# Fitting a minibinder to an Alteromonas histidine kinase

An arginine stands out from one helix of this site, a long, positively charged side chain amid alanine, leucine, valine and tyrosine. The target is a signal transduction histidine kinase internal region domain-containing protein from Alteromonas sp., and a 66-residue minibinder meets it mainly through binder helices 2 and 3.

Target sequence: MERSPQAPDMVEKLAGLLRYTVYQGQKEQVSLADDVRYLQDYLALQSMRYTDDCHFQCTWPTRAERWQMPPLLLIIVLENAFKHGIEKAAKPCELKLALTLDDNLLVFECENPIGQNAQAPVDKGNSGLGLDNLRRSLSLQYANRHELLSEQRGTHWYTRLQMELTPC

Starting binder sequence: NDVRKLLKKAKKDLEKNVDAKTFERVMARVERELEKRGIDLDEFEDALEDILELLSPYINFLMRKR

Folding the sequences together gives this model.
């Protein structure tokens, strides 16, 4: 039974994702296009686990190859959405994700369902990727050039990260 | 099966010593074993959560260094 691309395709995506984490994750800057591809591969892998149970609505930016940023910041938001949202939510459910660029201004928005018996996404360090580390990293590297909002909106949790990027 | 045992050991090794060399070694071993076994789709799907969870300790490590 095939639910998306064939299993060999998914193993290749996983291998690429792992290699990116090892090698590109150590860099100070990567192209936004490369980090977007990382997110897309992560979503493709996650979609295998949730076929027919969850709908992923995603918007991706154009001209991402022109801009750079520190690697692996955006994945923290997305992993948080899965770990504390999708994985724990009543099914069927939906994930809305929009990554947009207006010149050098990157805006990343994520709406995930609130998990059953959960009160808020985890901001304190435990298993998984917490927003505390993201906030600290942004404060150190992008003090006056970012905004990070995370709040409950109705039955969903909303996260918005805004960053001023630099050109490649 | 043996994939889950591999992943549990990989997770333990990484949690014990979180650094770039350990992550690289652990991930290379996981990748090699998955390729060698020929992938059962159901087994891959069952293990995928555990595999993706291996990213978290290392990404957290990278963020702390920044």
């Amino acid at each position: 039974m095939e639910r998306s691309p064939q299993a060999p395709d998914m193993v290749e995506k996983l291998a690429g994702l792992l290699r990116y984490t090892v090698y590109q994750g150590q860099k100070e800057q990567v192209s936004l296009a490369d980090d977007v591809r990382y997110l897309q591969d992560y979503l493709a892998l996650q979609s295998m686990r949730y076929t027919d149970d969850c709908h992923f609505q995603c918007t991706w930016p154009t001209r991402a190859e022109r801009w750079q940023m520190p690697p692996l910041l955006l994945i923290i938001v997305l992993e948080n959405a899965f770990k504390h949202g999708i994985e724990k939510a009543a099914k069927p459910c939906e994930l809305k994700l929009a990554l947009t660029l207006d010149d050098n201004l990157l805006v990343f928005e994520c709406e995930n369902p609130i998990g059953q018996n959960a009160q808020a996404p985890v901001d304190k360090g435990n298993s998984g990727l917490g927003l505390d580390n993201l906030r600290r990293s942004l404060s150190l590297q992008y003090a006056n050039r970012h905004e990070l909002l995370s709040e409950q909106r109705g039955t969903h949790w909303y996260t918005r990260l805004q960053m001023e990027l630099t050109p490649c | 099966n043996d994939v889950r045992k591999l992943l549990k050991k990989a997770k333990k090794d990484l949690e014990k010593n979180v650094d770039a060399k350990t992550f690289e070694r652990v991930m290379a071993r996981v990748e090699r074993e998955l390729e060698k076994r020929g992938i059962d789709l159901d087994e891959f799907e069952d293990a995928l959560e555990d595999i993706l969870e291996l990213l978290s300790p290392y990404i957290n490590f990278l963020m702390r260094k920044r």

All structures and binding outcomes here are computed predictions, not measurements. Each round applies one or more mutations to the best binder so far, called the incumbent.

## Helix 2 and the middle of helix 3

Round 1. Binder E31 rests against target A15 and forms a salt bridge with that arginine, R19. What does E31A do?

Result: The variant ranks better and becomes the incumbent. A31 packs against target R19, while binder V30, L34 and E35 gain contacts with target L18, L14 and A15, respectively. Binder F23 and E24 lose some contacts. The smaller side chain probably lets this stretch of helix settle closer, outweighing the lost salt bridge.

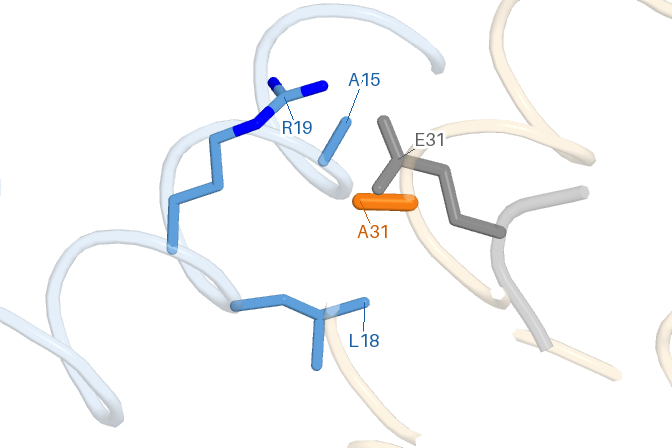
E31A beside target A15, L18 and R19, with the old side chain gray, the new one orange and target residues blue. Each close-up shows one of several predicted models, with close polar atoms joined by dashes; a bond that most other predictions lack is treated as absent in the text.

Round 2. Binder L55 lies against target L17, T21 and Y42. How does L55K fare?

Result: It ranks far worse, and L55 stays. No reliable bound arrangement emerges, plausibly because burying a charge in this largely nonpolar patch is costly.

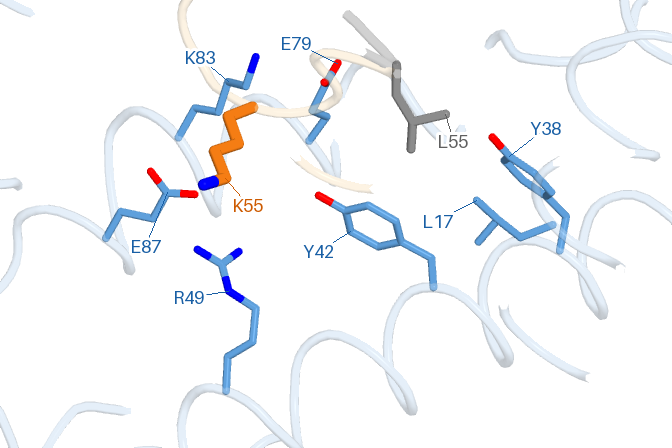
L55K laid onto the earlier design's pose, with target residues including L17, Y42 and E79.

Round 3. Binder A28 only grazes target Y23, and binder L41 only grazes target M48. What follows from A28K/L41F?

Result: The pair is computed to be unfavorable and is dropped. K28 hydrogen-bonds to target Y23 and F41 reaches target A7 and M48, but binder A31 and L52 lose their packing against target R19 and R49. The new contacts may displace more useful ones, though neither mutation can be blamed alone.

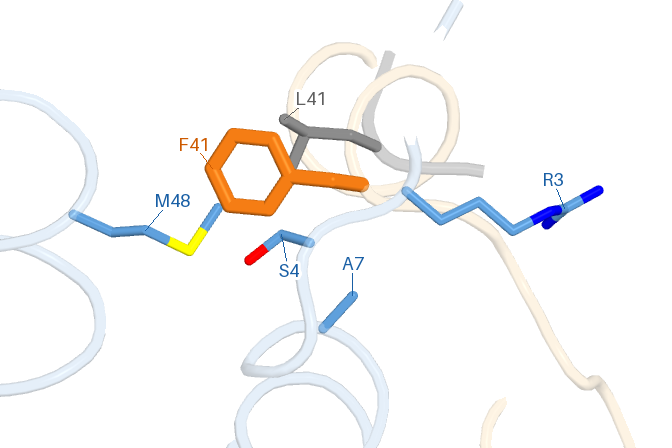
L41F with target R3, S4, A7 and M48.

Round 4. Binder E24 touches target V22 and Y23. What happens when E24R reverses its charge?

Result: The mutation is predicted to impair binding severely, so the incumbent stands. R24 keeps target V22 but loses Y23, and binder A31 parts from target R19. Added positive charge on the helix facing R19 may be the difficulty.

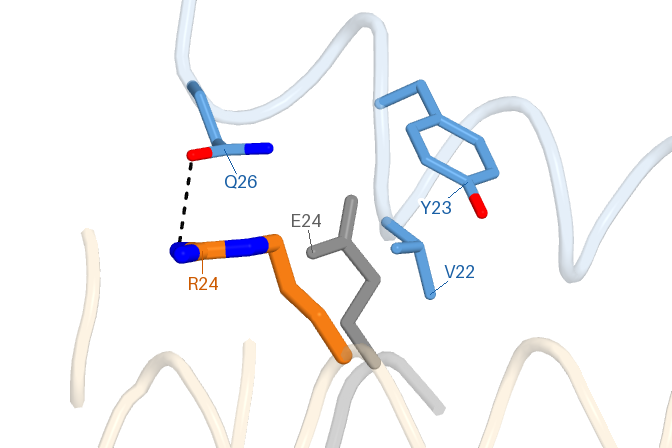
E24R with target V22, Y23 and Q26.

Round 5. Binder A28 still makes only glancing contact with target Y23. What is the effect of A28I?

Result: A28I is expected to help and joins E31A in the incumbent. Isoleucine spans target R19, V22 and Y23, and binder A31 gains target L18, although binder E24 gives up Y23. A medium-sized, branched side chain appears to fill space that alanine leaves empty.

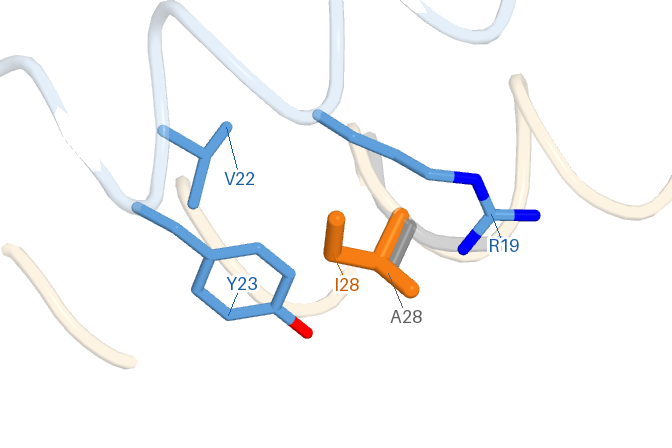
A28I with target R19, V22 and Y23.

Round 6. Binder S56 is linked to target E79 by a backbone hydrogen bond. Does S56A matter?

Result: It is predicted to be harmless, ranking about the same, and the incumbent keeps serine. A56 packs against target E79, which suggests that a small residue can serve here without a hydroxyl.

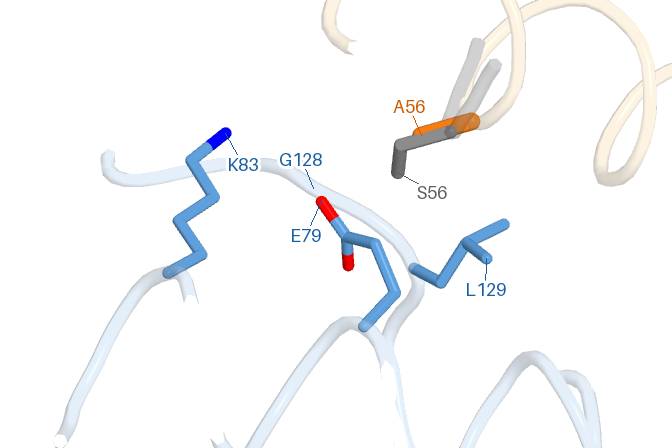
S56A with target E79, K83, G128 and L129.

## Around target V22 and the neighboring hydrophobic surface

Round 7. Binder E24 now touches target V22 and hydrogen-bonds to target Q26. How does E24L compare?

Result: It ranks far worse and is set aside. Leucine contacts target V22 and Y23 but cannot make the hydrogen bond, and binder I28 loses its packing against target R19, V22 and Y23. A nonpolar residue here may shift the helix at its neighbor's expense.

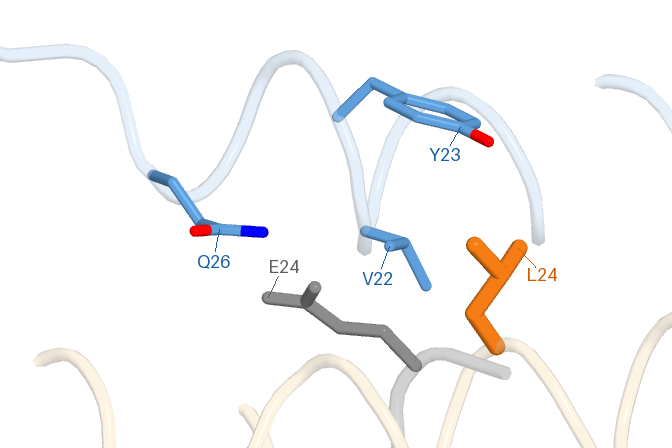
E24L with target V22, Y23 and Q26.

Round 8. Binder L55 contacts target L17 and Y42, while binder L62 covers target G25. What does L55D/L62I bring?

Result: The pair is computed to be highly unfavorable, leaving the incumbent in place. Its position on the target is too uncertain for contacts to be assigned. Charge at binder position 55 is a likely cause, given L55K, but L62I is not tested separately.

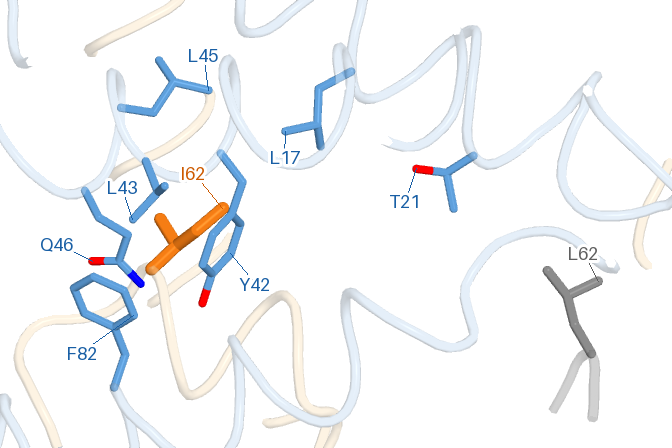
L62I, with the variant laid onto the earlier design's pose and target residues including L17, T21 and Y42.

Round 9. Binder I28 sits among target R19, V22 and Y23. What comes of enlarging it with I28W?

Result: This is expected to hurt considerably, and isoleucine stays. W28 touches only target R19, losing V22 and Y23. The broad, rigid ring seems a poor match for the space that isoleucine fills.

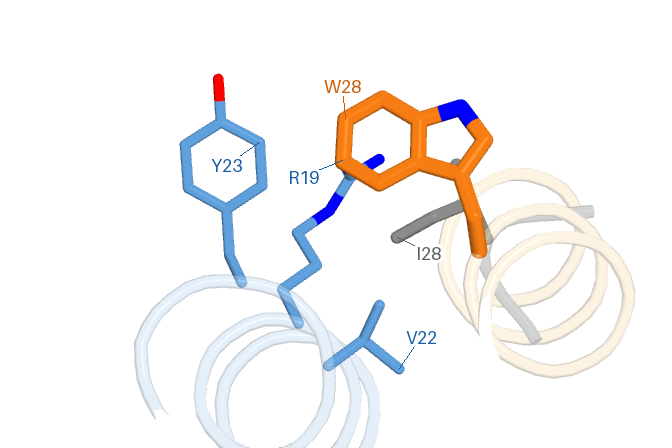
I28W with target R19, V22 and Y23.

Round 10. Binder E24 contacts target V22 and Q26, and binder E35 touches target A15 and forms a salt bridge with R19. Where does E24P/E35A rank?

Result: It ranks far worse and is not kept. The binder shifts, with P24 touching target V22 and A35 just brushing target V11, while binder I28 and V30 lose packing. Proline may disturb the helix, and both the hydrogen bond to Q26 and the salt bridge disappear, so the cause cannot be narrowed to one mutation.

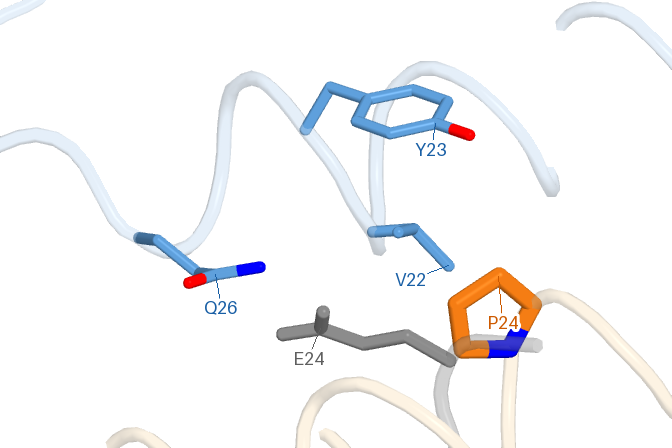
E24P with target V22, Y23 and Q26.

Round 11. Binder E24 meets target V22 and Q26, and binder L48 rests on target L14, L45 and R49. How does the design respond to E24Q/L48P?

Result: The pair is predicted to be very harmful, and the incumbent remains. No dependable pose is found. Proline within helix 3 is the more obvious suspect, since it removes a backbone hydrogen bond along with the leucine side chain, but E24Q may contribute.

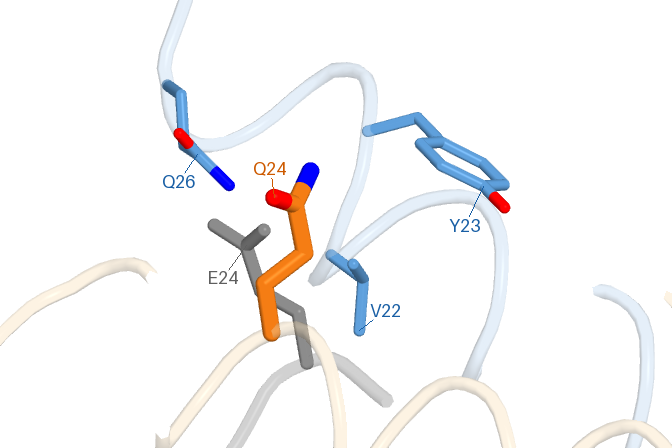
E24Q, with the variant laid onto the earlier design's pose beside target V22, Y23 and Q26.

Round 12. Binder I28 contacts target R19, V22 and Y23, while binder F44 nestles among target M10, V11, L14, L45 and M48. What does I28W/F44V do?

Result: Binding is predicted to be greatly impaired, so neither mutation is kept. W28 now touches target A15, and V44 retains only target M10. Valine seems too short to replace the ring, but I28W already ranks far worse alone, leaving the cost of F44V unknown.

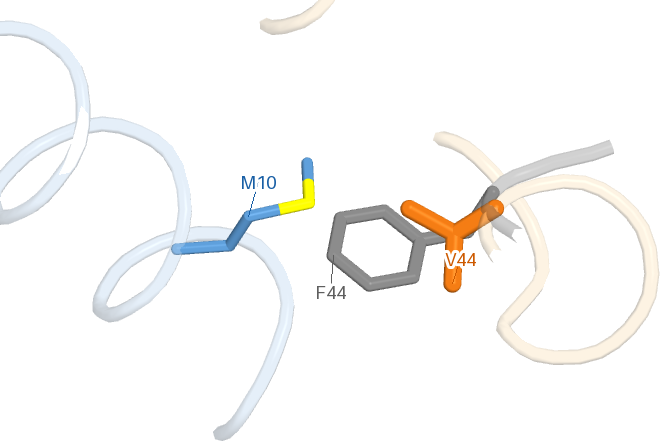
F44V beside target M10, with the old binder laid onto the new pose.

Round 13. Binder E24 packs against target V22 and hydrogen-bonds to Q26, while binder R32 hardly reaches target R19. What happens with E24R/R32D?

Result: The pair ranks better, and both mutations enter the incumbent. R24 lies against target V22 and Q26, and D32 forms a salt bridge with target R19. Replacing a like charge near R19 with an opposite one plausibly helps, and may offset the positive charge added at position 24. E24R alone ranks far worse in round 4, but that design also lacks I28, so R32D cannot take sole credit.

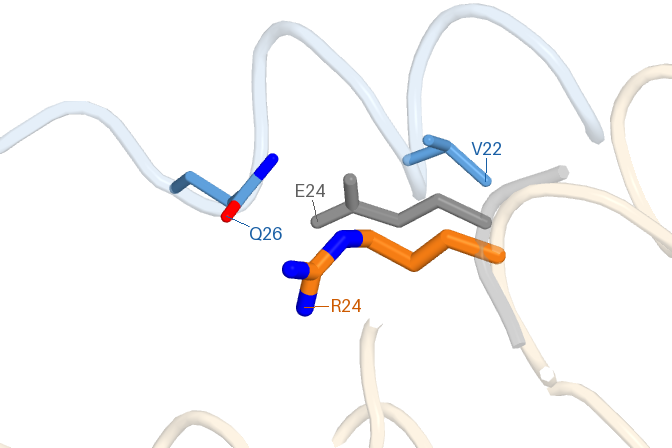
E24R with target V22 and Q26.

## The central face and the binder's C terminus

Round 14. Binder V30 touches target L18, and binder L55 now rests on target T21. How does V30I/L55N fare?

Result: It is computed to be strongly unfavorable and is discarded. The binder cannot be placed with confidence. Asparagine is neutral, so polarity alone may be unwelcome at position 55, although crowding from V30I cannot be excluded.

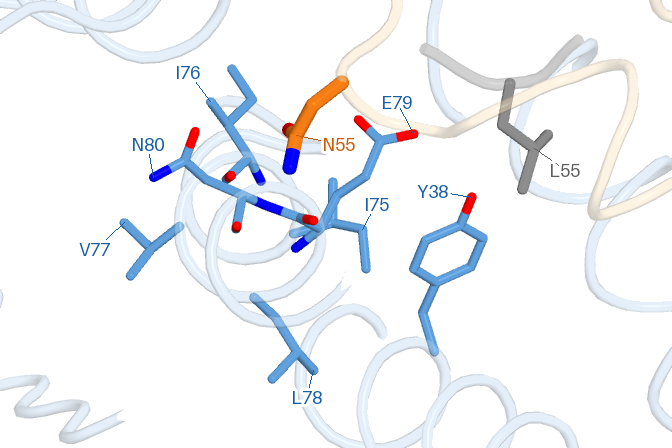
L55N, with the variant laid onto the earlier design's pose and target residues including Y38, I76 and E79.

Round 15. Binder A31 fits against target A15, L18 and R19, and binder L48 against target L45 and R49. What follows from A31W/L48N?

Result: The variant ranks far worse, and the incumbent holds. There is no trustworthy pose to inspect. Tryptophan may crowd a close approach between helices, asparagine may weaken hydrophobic packing, or both.

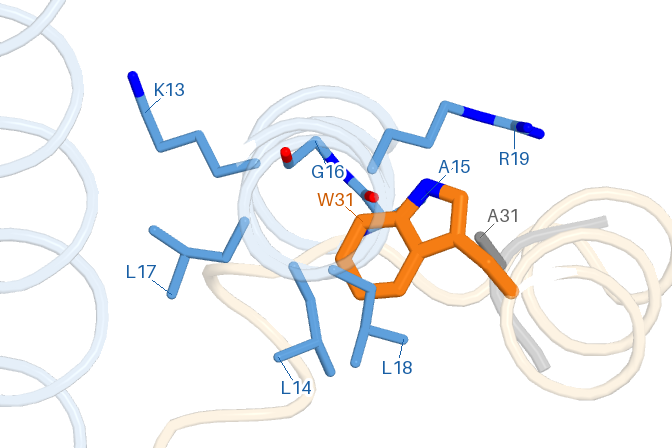
A31W, with the variant laid onto the earlier design's pose and target residues including A15, L18 and R19.

Round 16. Binder L55 contacts target T21. What is the effect of L55R?

Result: Arginine is expected to hurt badly, and leucine stays. Once again the pose is unresolved. Every charged or polar replacement tried here shares this outcome, suggesting that the position needs a nonpolar side chain.

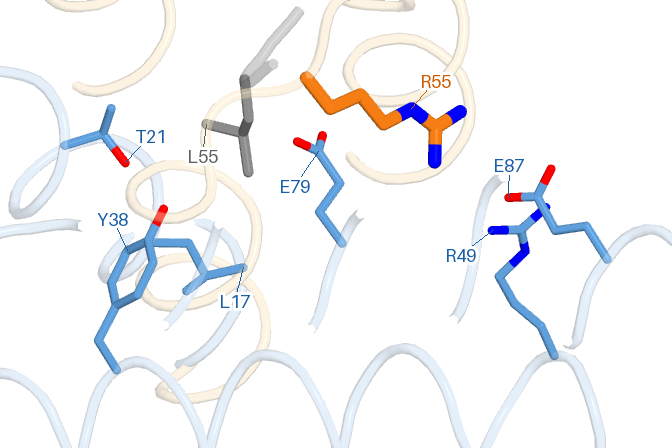
L55R laid onto the earlier design's pose, with target residues including L17, T21 and E79.

Round 17. Binder R66, in the terminal loop, hydrogen-bonds to the backbone of target G25 and P71 and leans on P71. How does R66Y compare?

Result: It is predicted to be harmful, so arginine is retained. Y66 trades those contacts for a backbone hydrogen bond with target R136, and binder E45 and I59 lose packing against target R49 and L72. Tyrosine probably cannot reproduce the way arginine donates hydrogen bonds to separate backbone carbonyls.

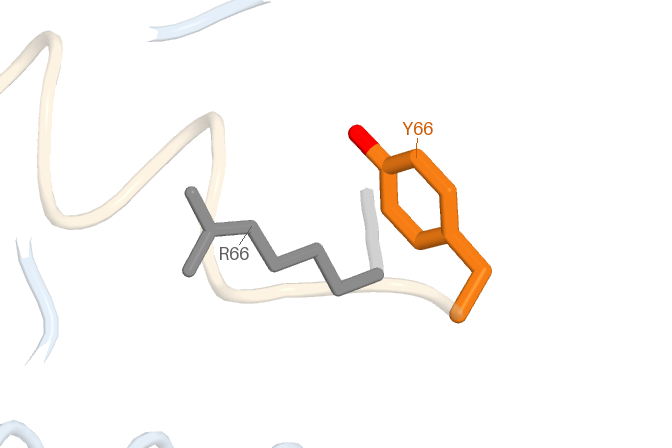
R66Y, with the old binder laid onto the new pose and no target residue close enough to be drawn.

## The whole interface

The best design is the incumbent from round 13, carrying E24R/A28I/E31A/R32D. It ranks far better than the start, and its interface is predicted with confidence.

Final binder sequence: NDVRKLLKKAKKDLEKNVDAKTFRRVMIRVADELEKRGIDLDEFEDALEDILELLSPYINFLMRKR

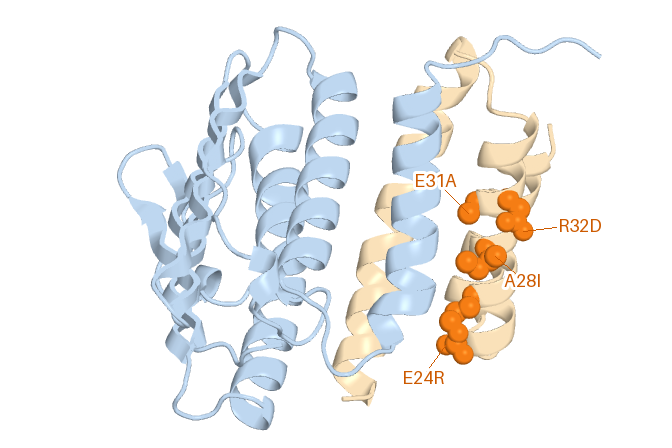
The final complex, with the target pale blue, the binder pale orange and side chains that differ from the start as orange spheres.

On binder helix 2, the predictions favor a close fit around target R19: a small alanine at position 31, a branched isoleucine at 28, and nearby acids at 32 and 35 that form salt bridges, though neither acid is tested alone. A salt bridge is not automatically an asset, since alanine outranks glutamate at 31. Position 24 seems to suit a long polar side chain reaching target Q26, with arginine favored only in the design that also has I28 and D32.

On binder helix 3, the predictions favor keeping the hydrophobic face. The evidence is clearest for L55, while F44 and L48 are supported by their contacts and by paired mutations. Position 56 accepts serine or alanine, and arginine is preferred to tyrosine at terminal position 66, where it reaches the target's backbone.

The predictions argue against charge or polarity at binder position 55, tryptophan at 28 and leucine at 24. With less certainty, because the mutations come in pairs, they also disfavor bulk at 31, a small residue at 44, a polar one at 48 and proline in either contacting helix.